Biochemist: What surface does this nanobody cover?

Structural biologist: A largely hydrophobic patch of helices and adjoining loops on an ArnR1-like winged helix-turn-helix domain-containing protein. Every structure and binding effect here is a model's prediction, untested by assay.

Biochemist: The target sequence is MLLTEFEKTILLSLFILAKGSTRRSVKLELLLSKFPIRHRKMVKQYLEGLVKGGYLSRKGDSFSINNDALKVISNYLVKGPRARL

The starting nanobody is DVQLVESGGGLVQAGGSLRVSCAASGRISDDYAFGWFRQAPGKEREFVAAIFEPVGFKYYADSVKGRFTISRDSAKNTVYLQMNSLKPEDTAVYYCAARQVNIFGFYPPLPPSAYWGQGTQVTVSS

Predicted starting complex, target first:
Amino acid sequence: MLLTEFEKTILLSLFILAKGSTRRSVKLELLLSKFPIRHRKMVKQYLEGLVKGGYLSRKGDSFSINNDALKVISNYLVKGPRARL
Amino acid sequence: DVQLVESGGGLVQAGGSLRVSCAASGRISDDYAFGWFRQAPGKEREFVAAIFEPVGFKYYADSVKGRFTISRDSAKNTVYLQMNSLKPEDTAVYYCAARQVNIFGFYPPLPPSAYWGQGTQVTVSS
Repeated sequence: MLLTEFEKTILLSLFILAKGSTRRSVKLELLLSKFPIRHRKMVKQYLEGLVKGGYLSRKGDSFSINNDALKVISNYLVKGPRARL
Repeated sequence: DVQLVESGGGLVQAGGSLRVSCAASGRISDDYAFGWFRQAPGKEREFVAAIFEPVGFKYYADSVKGRFTISRDSAKNTVYLQMNSLKPEDTAVYYCAARQVNIFGFYPPLPPSAYWGQGTQVTVSS
């Protein structure tokens, strides 16, 4: 619910790589390949938080989005980031 | 840039059906997501439905599931919302929104903000 914009970007990236499916897992290496090398450690840290937060299921080095993630993703997909003032 | 124009709103009796349309023009590509939002007087704008065709994704708010259907005609760059079994509670201004969802090169920067239409009024009488 109170996810950062970066966390939402990670969820959206997983959603796209999983072709919109909650049943399709995405390997960590594939996800990281979409991010600059200097940011990949931070992506790994956020992934751990998203699993603990109940948005992702982890199996080995793969992640899948769940239904709670779809609710966040559907809004973010269309609205995008909140405007800063 | 992208311009969105909603149409098809109007007055309809409860239990009736109505289809609203969102015509998109400008620089539209396959990687755009579209959605419908609505705002009743004195309420916050709320999500209704989203479509992202490259992955076959459709998603609906719980309040409209089973009654509303979102679809896209890519040849016409038009998104539709078919609204069946309408209730007085569905009365609102319906807004179309669109946003580019770039799969690669996505981070950083954050994805661009959405484009919004001016809205179309749907009024459901009892």

With each chain numbered sequentially, where do they meet?

Structural biologist: The binder's CDR2 lies across target Phe15, Ile16 and Leu77. CDR3 reaches from target Phe6 to Pro81, its Arg99 hydrogen-bonding to the backbone of target Tyr76 and Leu77. This design is our reference until a variant outranks it.

Biochemist: What does the CDR3 swap Y115F do?

Structural biologist: It ranks worse. Binder Tyr115 has no stable contact with the target, yet without its hydroxyl the complex cannot be placed reliably. The contacts don't explain that.

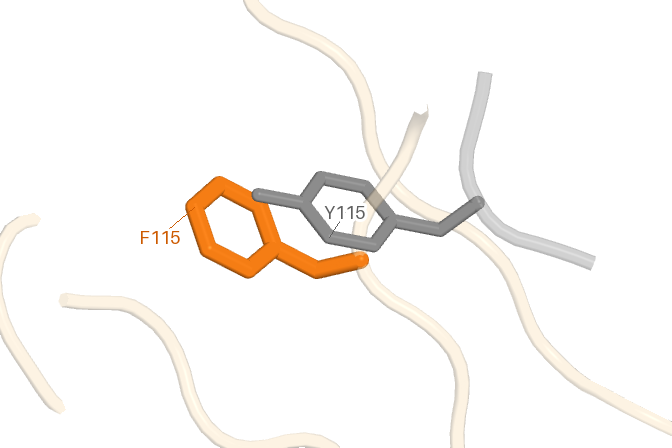
Y115F, with the old side chain gray and the new one orange; target residues, blue in these close-ups, are too distant to appear. Each close-up shows one of several predicted models, with close polar atoms joined by dashes; the text goes by what most predictions agree on, which may be fewer bonds.

Biochemist: And A98V with S113M?

Structural biologist: The modelled interaction gets weaker. In CDR3, Ala98 only grazes target Val78, and Ser113 grazes target Lys79 and Pro81. Larger side chains may crowd this edge, but the variant's pose is uncertain.

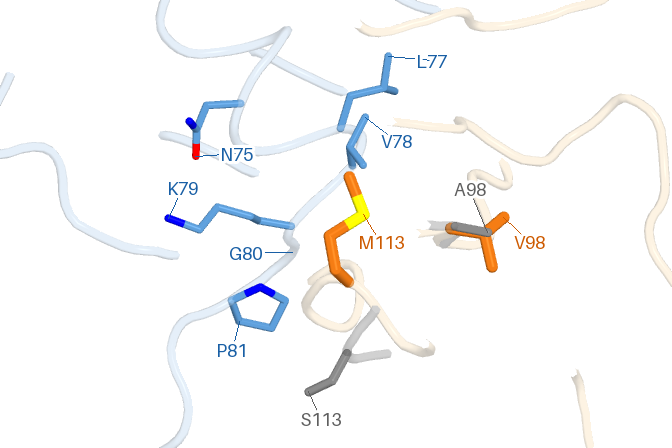
A98V and S113M overlaid on the earlier pose, near target Val78, Lys79 and Pro81.

Biochemist: How about F57Y, Y59W and P108L?

Structural biologist: They are predicted to bind far more weakly, with no dependable pose. In the reference's CDR2, Phe57 rests against target Phe15, Ser74 and Leu77, and Tyr59 against target Leu70, Lys71 and Ser74. CDR3's Pro108 makes no lasting contact. Enlarging two contacting rings could spoil the fit, as could freeing the loop's backbone.

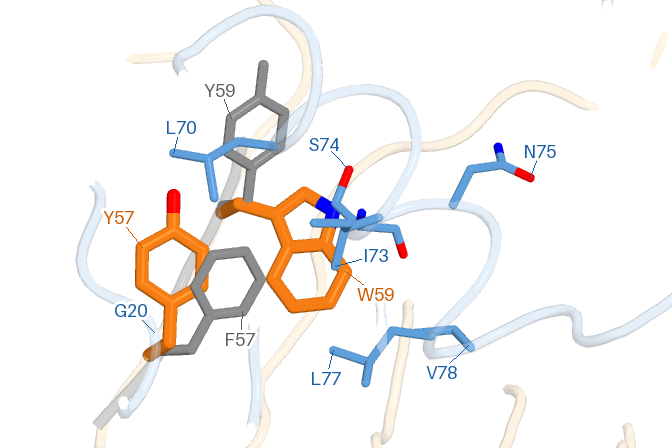
F57Y and Y59W overlaid on the earlier pose, near target Leu70, Ser74 and Leu77.

Biochemist: What about Y32Q in CDR1?

Structural biologist: It underperforms badly in silico, and the binder's placement becomes unclear. Tyr32 has no steady partner on the target, so contacts offer no explanation. Its ring might support the binder's own loops.

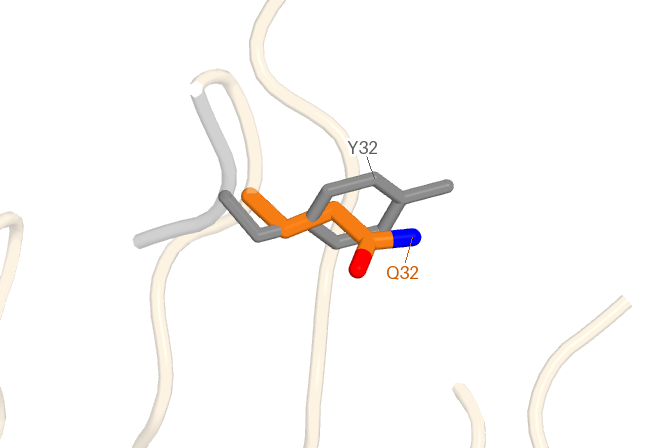
Y32Q, with no target residue close enough to draw.

Biochemist: Suppose F34Y accompanies F57Y?

Structural biologist: That ranks worse, without a trustworthy pose. Each swap adds a hydroxyl: to CDR1's Phe34, which brushes target Val78, and to Phe57, beside target Phe15 and Leu77. Burying an unpaired hydroxyl is costly, which could apply to either.

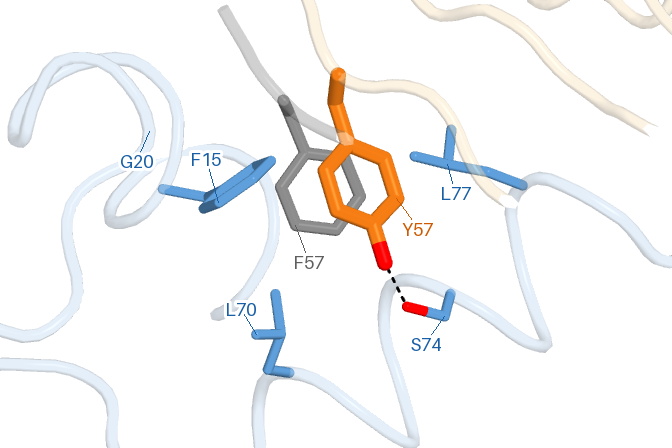
F57Y beside target Phe15, Ser74 and Leu77.

Biochemist: And F57L with F106L?

Structural biologist: The modelled interaction gets much weaker, and no clear pose emerges. Binder Phe57 spans three target residues, while CDR3's Phe106 touches target Thr9. Leucine stays hydrophobic but lacks the broad, flat face, which may matter at either site.

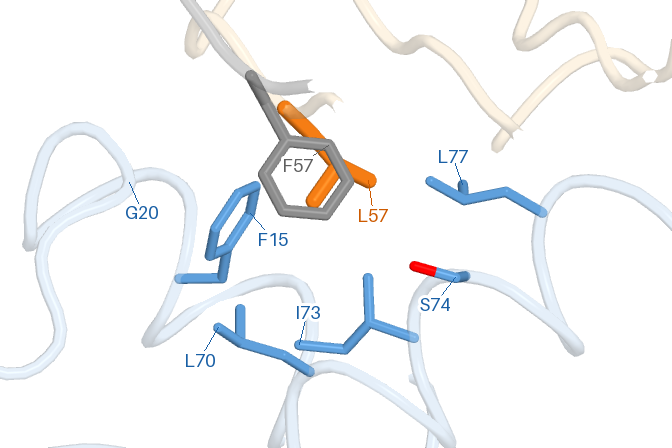
F57L beside target Phe15, Ser74 and Leu77.

Biochemist: What about Y59K with F106L?

Structural biologist: This variant is predicted to bind more tightly and becomes the reference. The pose shifts: binder Lys59 meets target Val78, presumably through its hydrocarbon stem, replacing tyrosine's contacts, while Leu106 has no steady partner. Binder Phe47 moves from target Ser74 to Val78, Phe37 from Val78 to Gly80, and Ala97 reaches Pro81. The new seating may be the advantage, though neither swap earns sole credit.

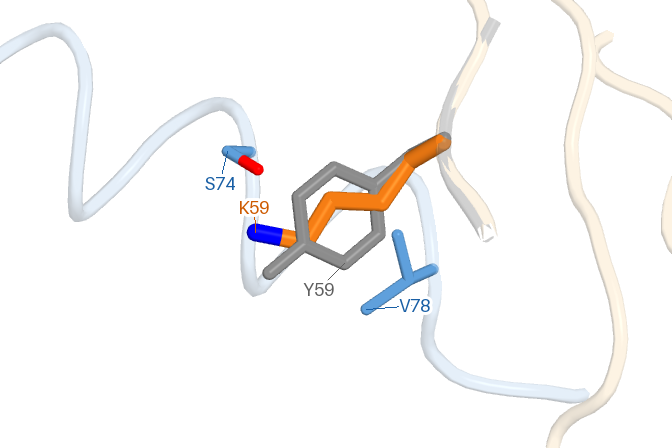
Y59K near target Ser74 and Val78, with the old binder overlaid on the new pose.

Biochemist: How does A50I fare in CDR2?

Structural biologist: It is predicted to destabilize the complex. Binder Ala50 touches target Val78, and isoleucine adds Leu77. But the pose moves, and binder Phe37 loses target Lys79 and Gly80. Despite other gained contacts, the extra bulk seems to push the binder into a poorer fit.

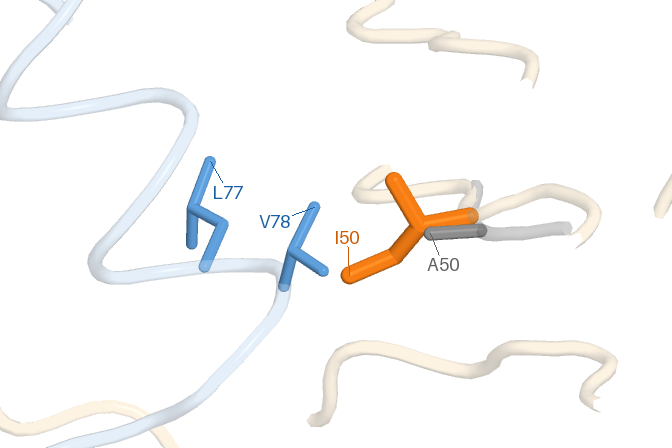
A50I against target Leu77 and Val78.

Biochemist: And F52I, F57V and Y115W?

Structural biologist: They rank far worse, with the pose unresolved. In the reference, CDR2's Phe52 covers target Ile16, Phe57 covers target Ser74 and Leu77, and Tyr115 skims target Pro81. Shrinking both phenylalanines plausibly leaves hydrophobic surface uncovered, though the tryptophan could contribute.

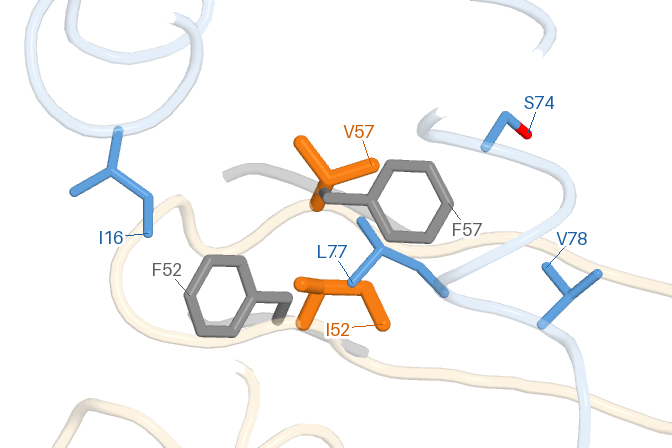
F52I and F57V overlaid on the earlier pose, near target Ile16, Ser74 and Leu77.

Biochemist: What happens with R99Q and N102Y in CDR3?

Structural biologist: The pair is predicted to bind much more weakly. Binder Arg99 hydrogen-bonds to the backbone of target Tyr76, Lys79 and Gly80; glutamine keeps only the Tyr76 bond. Binder position 102 trades contact with target Ile16 for a backbone hydrogen bond to Thr9. Arginine's reach and multiple donors suit carbonyls at a helix end, so losing it is a likely cost.

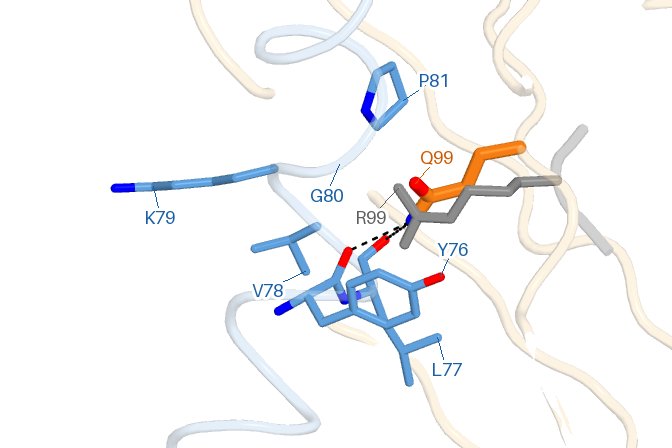
R99Q beside target Tyr76, Lys79, Gly80 and Pro81.

Biochemist: And R99F with F104L?

Structural biologist: The modelled interaction gets far weaker, leaving no credible pose. Phenylalanine's ring cannot donate Arg99's hydrogen bonds, and leucine offers less surface than CDR3's Phe104, which contacts target Ser13, Ile16, Leu17 and Lys34. Either loss could matter.

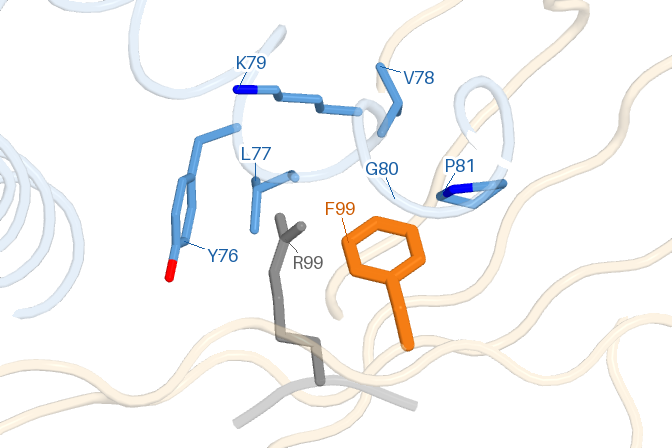
R99F beside target Tyr76, Lys79 and Gly80.

Biochemist: What does A33P do in CDR1?

Structural biologist: It is predicted to stabilize the complex, so it becomes the reference. Binder Ala33 only just reaches target Leu77, whereas proline sits against it. Binder Phe52 and Ile103 also gain target Leu12, although Arg99 loses its bond to target Gly80. Proline's ring probably fills a small gap and may stiffen the loop.

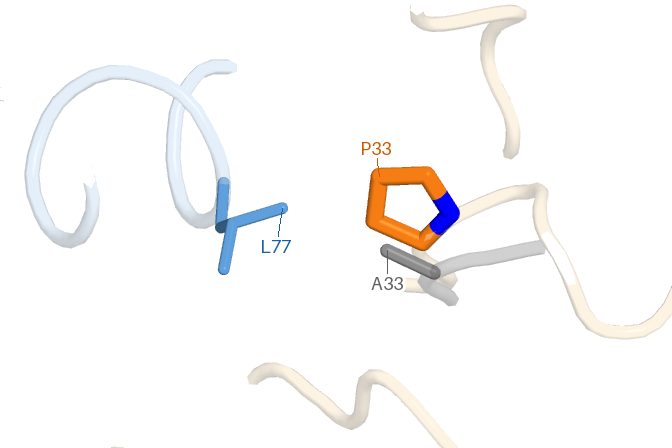
A33P beside target Leu77.

Biochemist: How about P33A, F52L and N102V?

Structural biologist: They underperform heavily in silico. Alanine loosens the contact with target Leu77. Binder Leu52 keeps target Ile16 and gains Phe15, but loses Leu12 and Leu77. Binder Val102, like the asparagine, only skirts the target, and Arg99 loses its bond to target Lys79. Thinner coverage of Leu77 is a plausible cause.

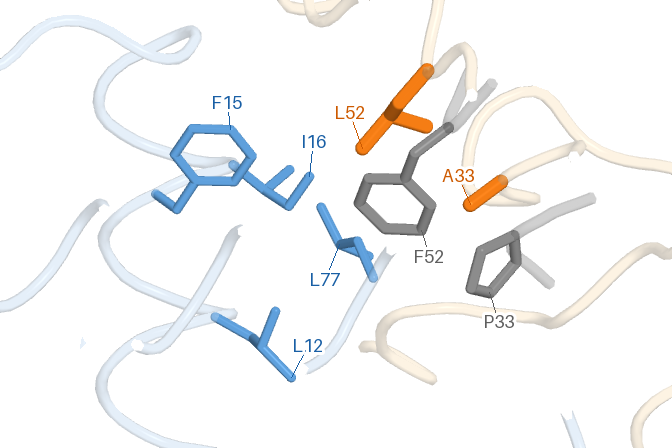
P33A and F52L near target Leu12, Phe15, Ile16 and Leu77.

Biochemist: And S113G in CDR3?

Structural biologist: It ranks worse. Neither serine nor glycine holds a target contact here, but binder Arg99 shifts its packing from target Lys79 and Pro81 to Tyr76. Glycine may make the loop too flexible.

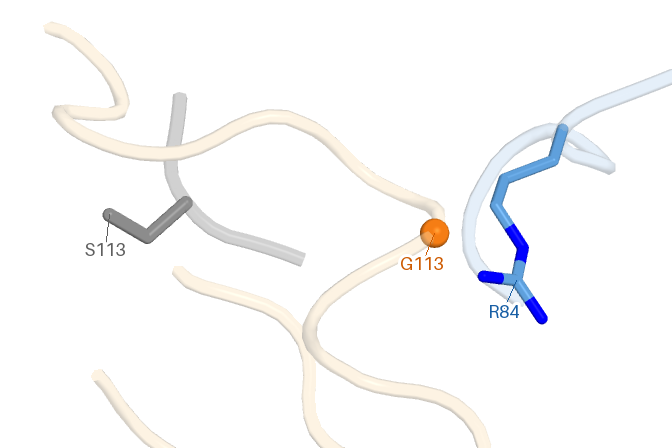
S113G near target Arg84, with the old binder overlaid on the new pose.

Biochemist: What about G105A, L106W and Y115S, all in CDR3?

Structural biologist: They are predicted to destabilize the complex greatly, and the pose is indeterminate. In the reference, Gly105 grazes target Phe35, Tyr115 grazes target Pro81, and Leu106 has no consistent contact. Such light contacts explain little, though tryptophan may simply be too large.

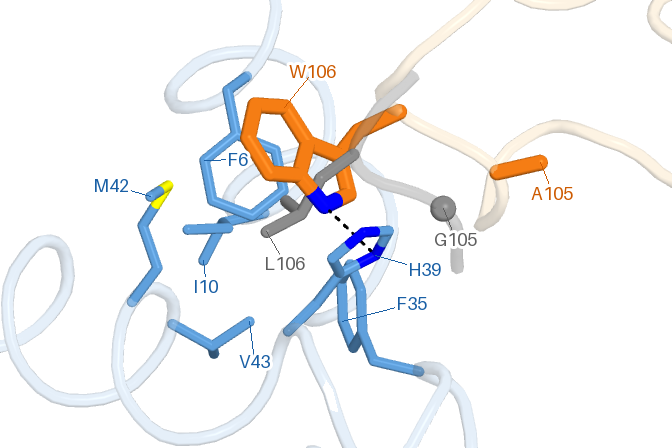
G105A and L106W near target Phe6, Phe35 and His39.

Biochemist: And A50F, V55L and F57G in CDR2?

Structural biologist: They rank far worse, with no convincing placement. Binder Ala50 sits against target Val78, and Val55 against target Phe15, Ile16, Lys19 and Gly20. Enlarging both while stripping away Phe57's ring probably creates crowding beside a cavity.

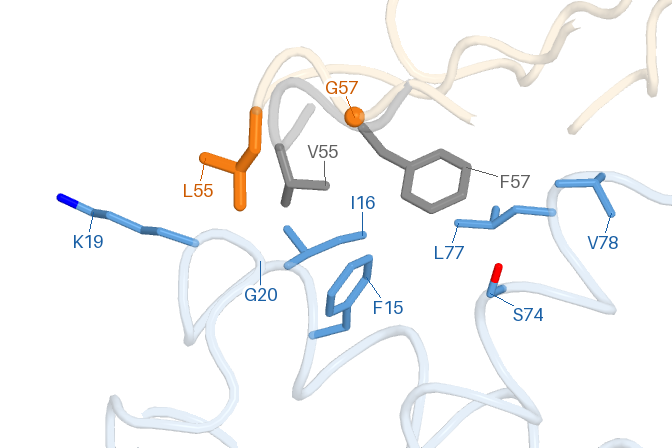
V55L and F57G overlaid on the earlier pose, near target Phe15, Ile16 and Leu77.

Biochemist: What do F52W, N102V and G105V do?

Structural biologist: They outperform the reference in silico and are kept. Binder Trp52 retains target Leu12, Ile16 and Leu77 and adds Phe15. Binder Val102 now lies against target Thr9, with a backbone hydrogen bond to it, while Val105 lightly touches target Phe35 and its neighbors. Binder Arg99 gains a hydrogen bond to target Tyr76. The broader ring plausibly covers the hydrophobic patch better, but no swap is isolated.

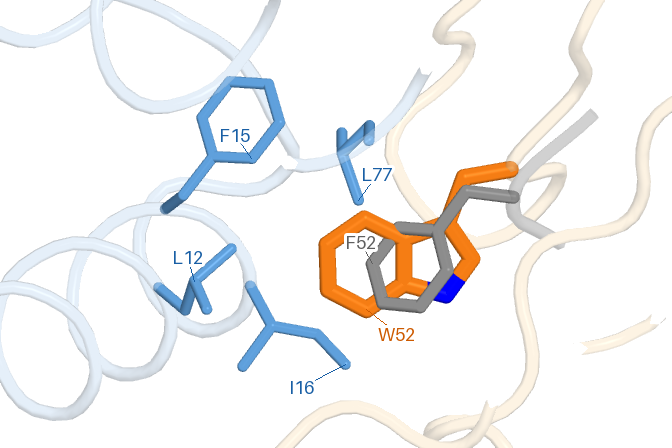
F52W against target Leu12, Phe15, Ile16 and Leu77.

Biochemist: Which design is best overall?

Structural biologist: That one, carrying A33P, F52W, Y59K, N102V, G105V and F106L. It ranks far better than the start, with a confidently predicted interface.

Its sequence is DVQLVESGGGLVQAGGSLRVSCAASGRISDDYPFGWFRQAPGKEREFVAAIWEPVGFKKYADSVKGRFTISRDSAKNTVYLQMNSLKPEDTAVYYCAARQVVIFVLYPPLPPSAYWGQGTQVTVSS

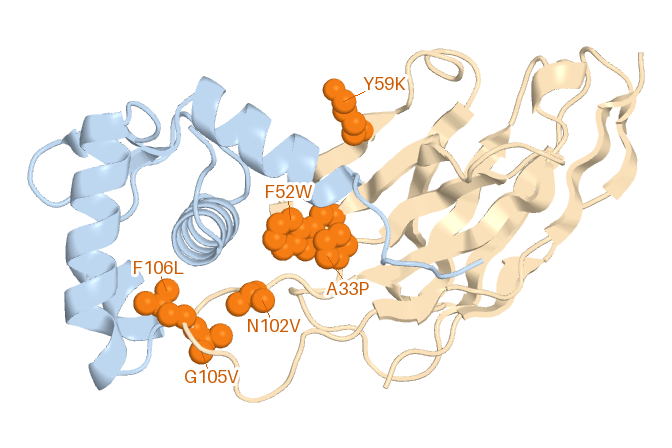
The final complex, with the target pale blue, the binder pale orange and side chains differing from the start as orange spheres.

Biochemist: So what does this target want from a binder?

Structural biologist: The predictions favor broad hydrophobic coverage of target Leu12, Phe15, Ile16 and Leu77, supplied by aromatics at binder positions 52 and 57, with Val55 and Pro33 alongside. Only the proline's benefit is shown by a single swap. Target Val78 suits a small binder residue at 50, flanked by Phe47 and Lys59.

In CDR3, they favor Arg99 for hydrogen bonds to the backbone of target Tyr76 and Lys79, and nonpolar side chains farther along: Val102 at target Thr9, Phe104 at target Ile16 and Leu17, and Leu106, which ends up among target Phe6, Ile10, Phe35 and Met42.

They argue against bulk at binder position 50 and, less conclusively because other swaps come along, against shrinking 52 or replacing Phe57 or Arg99. Avoid assuming that residues with little target contact are free to change: single swaps at binder Tyr32, Ser113 and Tyr115 all rank worse.